# Side-chain changes in a minibinder against a SAM-dependent methyltransferase

The target was a SAM-dependent methyltransferase, possibly a single domain of the full protein. Its binding site combined helices and loops, and presented hydrophobic, acidic and basic side chains.

Target sequence: MKRNVFVEMLDNGVRIRALSEDAKTTLIDHTFTTQSLLTSEQFRSLTALDDENWLVLDDFKRCVKLSVHWAVVTKEIVDGLADYIGDRKVAELGPGAGYLLSCLKARRVDVTGYDLGKESNLANEYLGSKITSSEKYHLFSSYVNGDYNELSFDYYDVILMVWPRNADKALLNMKPGQILILIGEHDGCTGGPLQDRILDERFELIEEKFLLEHFIRWDGTYDRIDIYRKN

Starting sequence of the 86-residue minibinder: MRVDYEGLTPEQKAIADEAIERLRRHSPEIRELLEKFRVKVSMFKYGGKDFVYINGPFFSFFVVLEGGRMYALVRPDDRPDEIVEI

Backbone model:
Amino acid sequence: MKRNVFVEMLDNGVRIRALSEDAKTTLIDHTFTTQSLLTSEQFRSLTALDDENWLVLDDFKRCVKLSVHWAVVTKEIVDGLADYIGDRKVAELGPGAGYLLSCLKARRVDVTGYDLGKESNLANEYLGSKITSSEKYHLFSSYVNGDYNELSFDYYDVILMVWPRNADKALLNMKPGQILILIGEHDGCTGGPLQDRILDERFELIEEKFLLEHFIRWDGTYDRIDIYRKN
Amino acid sequence: MRVDYEGLTPEQKAIADEAIERLRRHSPEIRELLEKFRVKVSMFKYGGKDFVYINGPFFSFFVVLEGGRMYALVRPDDRPDEIVEI
């Protein structure tokens, strides 16, 4: 068998990476709607690994995570965030493709996104990936093109950051009383000693692991939702 | 290095550790990824063979045991998949 149980697997499996760009877009649009979100239970069931599906699900994770949103977005997460936020004014820093941004807007949250676009994908930094959300998949929501480390967000009540790569300056610049909703890893792709020190010294933790019972992680990630208030 | 072995037996952990060590020796780039990021390891069967699935935040490696040898599947975004002995 010439080194090739992998070849047999690839030949017998569905490979999302081999789909045309139009077919990938169709798959993404059917799976990730803003009006009829998957529930946490549905997403958990869809992504459960087993002997039959693990290669396909790795392929699904790679395509979806890079193209849609790094944190898993489900109905319960969107509803829980919207309920917590209420009518407060929100800035989302680094919304990427804007899926969560679009879902929150559909729930009538007053949210505005700020992003550079080109720098929203950690995979580009480490693996040389050529995926850009604007060229390969449609944006789910528009955002203001801007570097959130160079802008002021003093007029917003809530700052939302999902898998932030370089947030230290933005965190320091937040005004006393502003709410931070932070979705990310504390010792992984996001986070780190400087961010942790800023959060420890300048913020009060309000909610640890917010919506934990509904929060779904991509396999191999360790993110969570925490809510802080700036001192 | 941070590795999550959830649900693996001691024998499976030993296989996973060997696969990780060979991946680290195979490529400085892979070594850097495995040193920087937490990974989760699962094991699955296909065609009667054991596979080690090493899954990180934006990368993964698949290692199969065959005939006392280990082979890894390398999946570039813009090129055909490659199978290499490690």

All structures and outcomes here were computed, and no affinity was measured. Each mutant was compared with its parent, the best design available at that point. Every change was made in the binder.

## The binder's loops and the neighbouring strands

When F37H and D77Y were put into the binder, predicted affinity rose. Binder Asp77 had formed a salt bridge with the target's Arg62. Tyrosine instead lay against the target's Lys61, Arg62 and Leu66, with a backbone hydrogen bond to Arg62, and its ring plausibly suited the long aliphatic stems of those basic residues. Binder His37 kept the phenylalanine's contact with target Cys189 but lost Tyr126. Both changes were carried forward, although this mutant could not separate their effects.

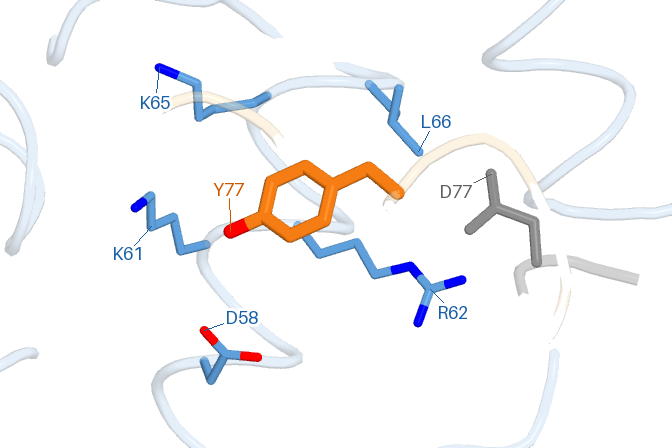
D77Y near target Lys61, Arg62 and Leu66, with the old binder laid onto the new pose; the old side chain is gray, the new one orange and the target's residues blue. These views use one predicted model apiece and draw its polar contacts as dashes; only those that persist from model to model count as bonds in the text.

According to the prediction, the F58K and L73E mutant bound far worse than the parent. Binder Phe58 had rested against the target's Trp70 and Cys189, and binder Leu73 against its Phe6. The mutant could not be placed reliably on the target, perhaps because both hydrophobic contacts had been given charged side chains.

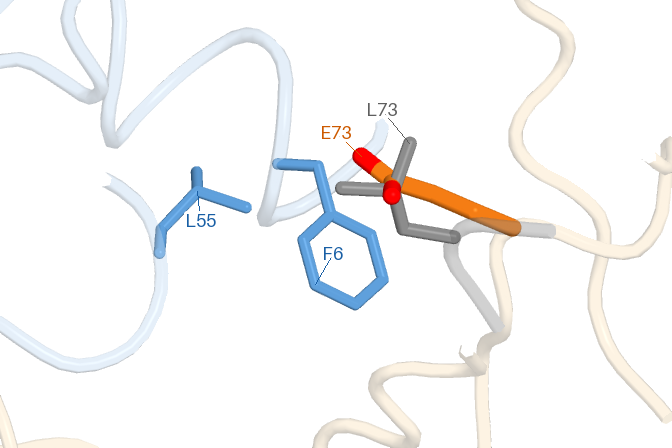
L73E beside target Phe6 and Leu55, with the mutant laid onto the parent's pose.

With F58K and L73V, affinity was expected to fall sharply. The binding arrangement was again uncertain, even though binder position 73 stayed hydrophobic. Suspicion therefore fell on the shared lysine, a poor chemical match for the target's Trp70 and Cys189, but F58K was never tested alone.

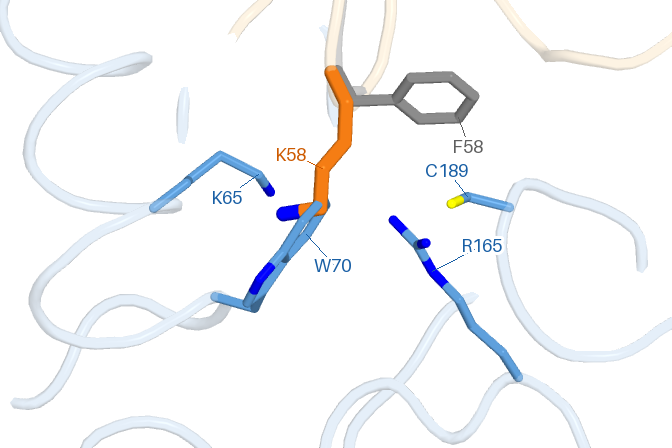
F58K near target Lys65, Trp70, Arg165 and Cys189, with the mutant laid onto the parent's pose.

## The central strands and the target's acidic residues

The verdict on K40A was essentially unchanged predicted binding. Binder Lys40 had made a salt bridge with the target's Asp219, whereas alanine only grazed that loop. The ion pair apparently contributed little, and the parent was retained.

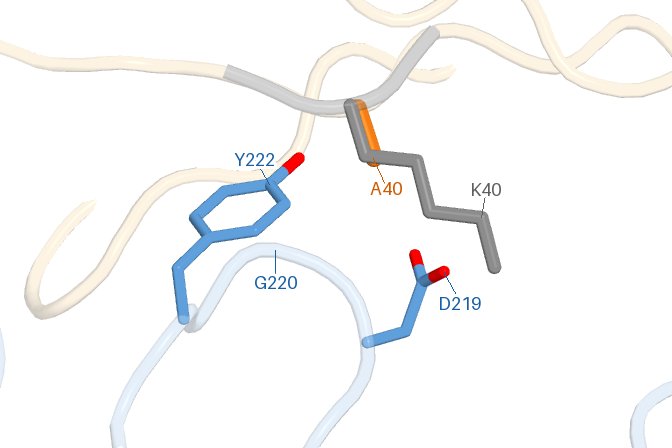
K40A beside target Asp219, Gly220 and Tyr222.

Introducing N55D and L73I lowered predicted affinity greatly. Binder Asn55 had hydrogen-bonded to the target's Lys61 and Asp219, including the Asp219 backbone. Aspartate formed a salt bridge with Lys61 but brought negative charge near the target's Asp58 and Asp219, a likely source of repulsion. Binder Ile73 also lost regular contact with the target, so the cause was not isolated.

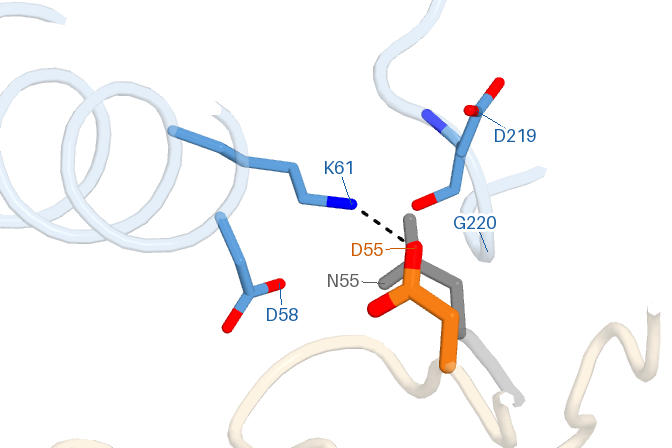
N55D among target Asp58, Lys61, Asp219 and Gly220.

The S60N and Y77D mutant was predicted to bind worse than the parent. At binder position 60, asparagine preserved the serine's hydrogen bond to target Asp58. Aspartate at 77 gave up the tyrosine's packing against the target's Lys61, Arg62 and Leu66, along with the backbone hydrogen bond. That loss was the likelier explanation.

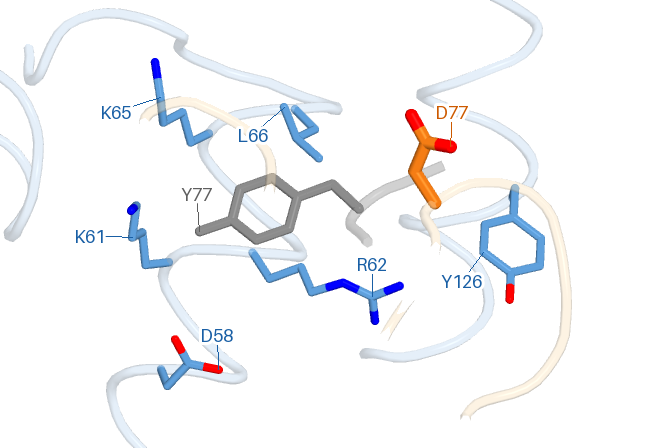
Y77D near target Lys61, Arg62 and Leu66.

With Y53H and Y71F, affinity was expected to stay about level. Binder His53 maintained the tyrosine's contacts with the target's Trp54 and Asp58, including the hydrogen bond to Asp58, and added one to Trp54. Either polar ring seemed adequate. Binder position 71 only brushed the target's Asn4 and Phe6 in both forms. Neither change was kept.

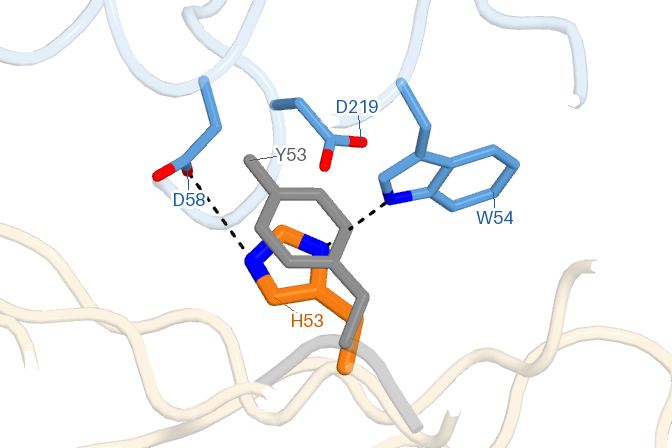
Y53H beside target Trp54, Asp58 and Asp219.

The result for N55L was much poorer predicted binding. Leucine still touched the target's Asp219 and Gly220 but could not reproduce the asparagine's hydrogen bonds to Lys61 and Asp219. Together with the aspartate mutant, this single change suggested that binder position 55 needed a polar side chain without negative charge.

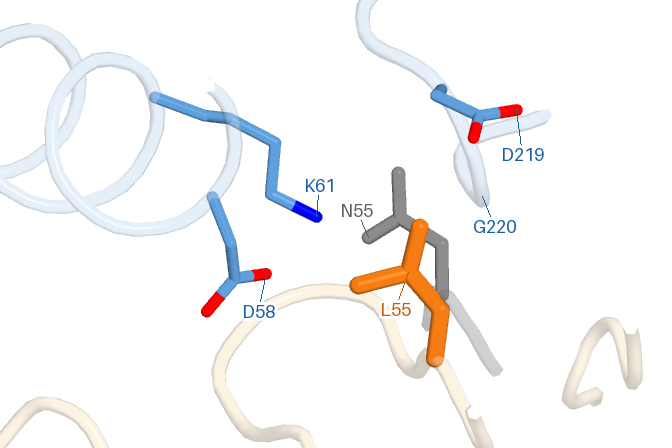
N55L among target Asp58, Lys61, Asp219 and Gly220.

## The surfaces around target Cys189 and Trp54

When H37F restored the original phenylalanine, predicted affinity rose. Histidine had reached only the target's Cys189, while the larger, nonpolar ring also met Tyr126 and Gly188. Binder Phe58 regained contact with Tyr126 as well, so fuller hydrophobic packing was a reasonable explanation. This mutant became the parent. It differed from the start only by D77Y, which established the tyrosine as favorable on its own.

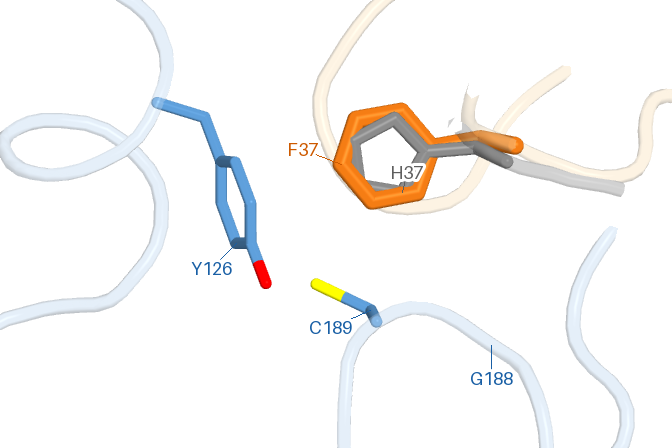
H37F beside target Tyr126, Gly188 and Cys189.

According to the prediction, the F58L mutant bound much like the parent. Leucine reached the same target residues as binder Phe58: Trp70, Ala123, Tyr126, Leu127 and Cys189. Set beside the lysine mutants, this implied that hydrophobicity mattered here more than aromaticity. Phenylalanine was retained.

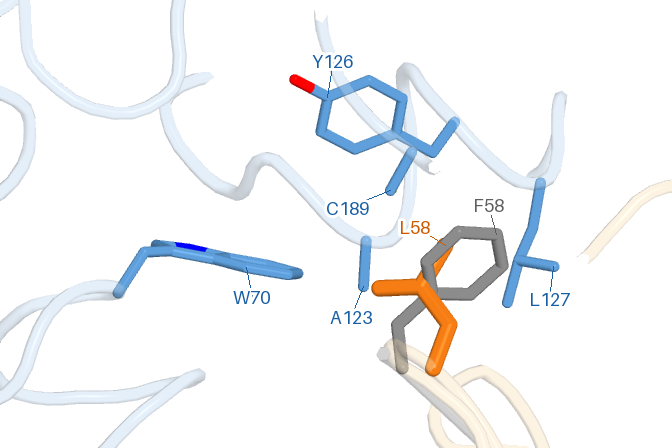
F58L among target Trp70, Ala123, Tyr126, Leu127 and Cys189.

With F51L and L73R, affinity was expected to decrease. Both original side chains made only faint contact in this parent. Binder Leu51 now met the target's Trp54, and binder Arg73 formed a salt bridge with its Asp58. Elsewhere, binder Phe62 lost contact with Asp58, and binder Tyr77 lost its backbone hydrogen bond to target Arg62. The arginine may have disturbed its neighbours, but neither change could be blamed alone.

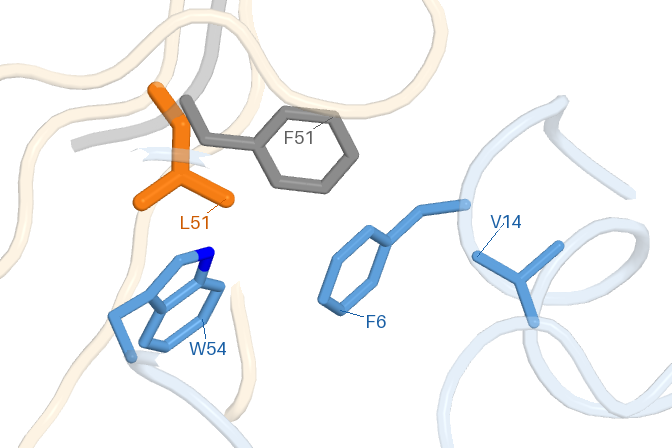
F51L near target Phe6, Val14 and Trp54.

## The target's Lys61 and Phe6 regions

The outcome of P28E, K36R, F37H and N55T together was improved predicted binding. Binder Thr55 hydrogen-bonded to the target's Asp58 and Lys61, whereas asparagine had bonded to Lys61 and Asp219. This fitted the apparent preference for a neutral polar residue between these charges. Binder position 28 had no persistent target contact in either form, Arg36 lost the lysine's contact with target Tyr126, and His37 only skimmed target Cys189.

Threonine was thus a plausible contributor, particularly as histidine at 37 had been less favorable in the earlier direct comparison, but no mutant isolated it. All four changes were carried forward.

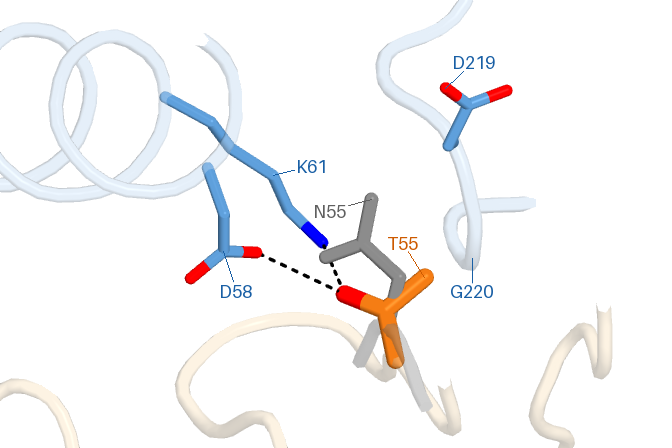
N55T among target Asp58, Lys61, Asp219 and Gly220.

When V63F was introduced, predicted affinity held. Valine and phenylalanine alike made only glancing contact with the target's Phe6, so the extra bulk apparently found nothing to engage. The change was not kept.

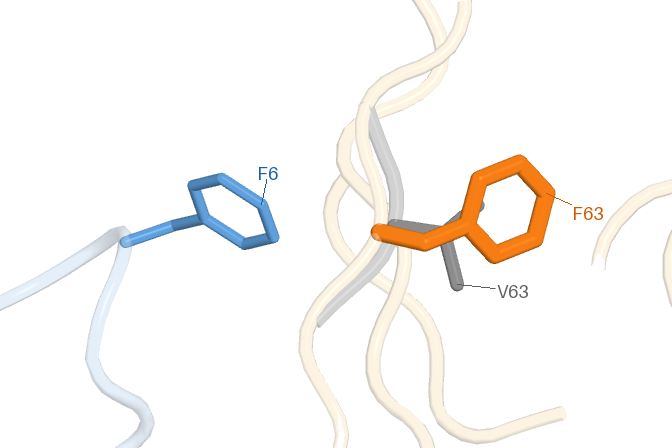
V63F near target Phe6.

The F62W mutant was also predicted to bind about as well as the parent. Tryptophan kept the phenylalanine's contacts with the target's Phe6, Trp54, Leu55 and Asp58, reached Met9 and hydrogen-bonded to Asp58. Binder Thr55, however, lost its own bond to Asp58, and binder Phe51 left target Val5. Gains and losses may have cancelled, and the parent stood.

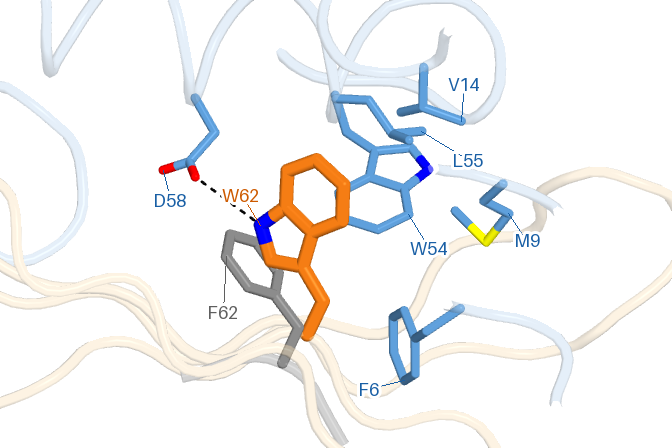
F62W among target Phe6, Met9, Trp54, Leu55 and Asp58.

With L73I alone, affinity was expected to stay much the same. Isoleucine loosened the leucine's contact with the target's Phe6 at no evident cost, and was not adopted. Although the parent now differed, this tolerance pointed to N55D as the main liability in the earlier double mutant.

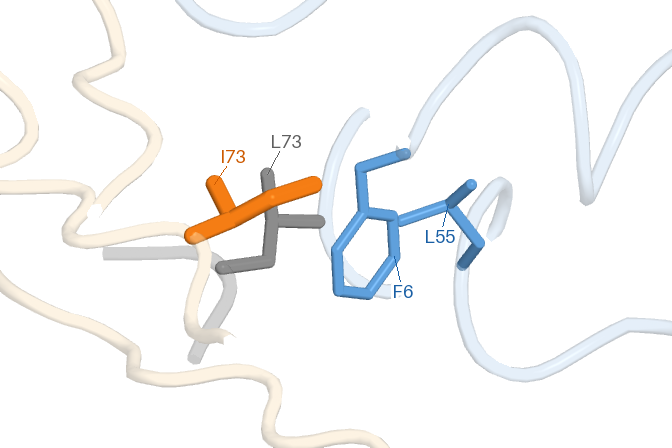
L73I beside target Phe6 and Leu55.

## The edges near target Tyr222 and Arg62

The verdict on D4E, V39A, Y71G and D81G was far poorer predicted binding. Binder Glu4 preserved the aspartate's hydrogen bond and packing with the target's Tyr222, but Ala39 lost the valine's backbone hydrogen bond to that residue. The glycine at binder position 71 removed a contact with target Asn4, and that at 81 a salt bridge with target Arg62. Binder Phe44 and Lys45 also lost their contacts with target Asp51. Trimming strand side chains may have loosened the binder's sheet, though no single cause could be assigned.

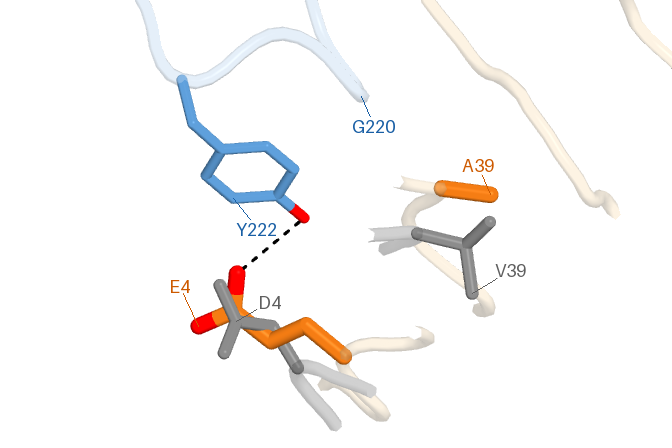
D4E and V39A near target Gly220 and Tyr222.

When R79E was put into the binder, predicted affinity held, and the parent was retained. Binder position 79 hydrogen-bonded to the target's Arg62 through its backbone in both forms, which probably explained why reversing the charge mattered so little.

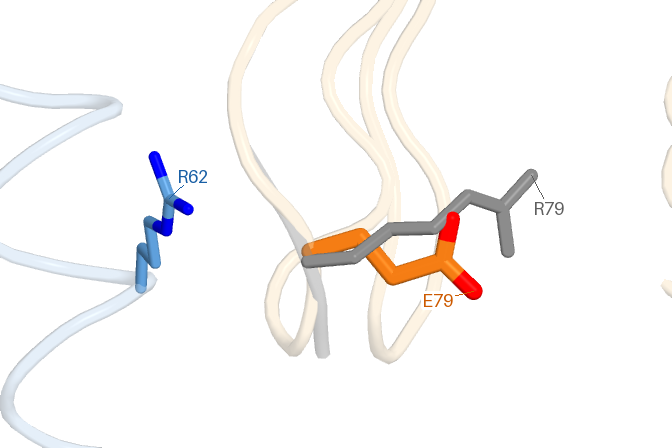
R79E beside target Arg62.

## The assembled interface

The best design overall carried P28E, K36R, F37H, N55T and D77Y. It was predicted to bind far better than the start, and its interface was modelled with confidence.

Final sequence: MRVDYEGLTPEQKAIADEAIERLRRHSEEIRELLERHRVKVSMFKYGGKDFVYITGPFFSFFVVLEGGRMYALVRPYDRPDEIVEI

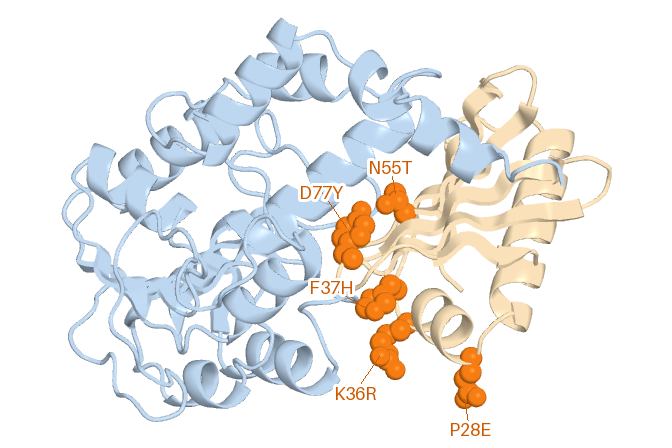
The final complex, with the target in pale blue, the binder in pale orange and side chains that differ from the start as orange spheres.

The predictions favored a hydrophobic strand surface, with binder Phe44, Phe51, Phe62 and Val64 covering the target's Val5, Phe6, Met9, Trp54 and Leu55, although most of these positions were not tested individually. Binder position 62 accepted either phenylalanine or tryptophan. Position 58 suited phenylalanine or leucine against target Trp70 and Cys189. At position 37, phenylalanine was preferred to histidine when compared directly, even though the best design carried histidine.

In the charged part of the site, the predictions favored tyrosine at binder position 77, lying across the target's Lys61, Arg62 and Leu66. They also favored a small, neutral hydrogen-bonding residue, asparagine or threonine, at binder position 55 among the target's Asp58, Lys61 and Asp219, with polar residues at binder positions 53 and 60 also bonding to Asp58. Binder positions 40, 63 and 79 tolerated the changes tried.

The predictions argued against leucine at binder position 55 and, less directly, against aspartate there, lysine at 58, charged residues at 73, and trimming several strand side chains at once. A new salt bridge was not enough to improve predicted binding when it came with nearby repulsion or lost packing.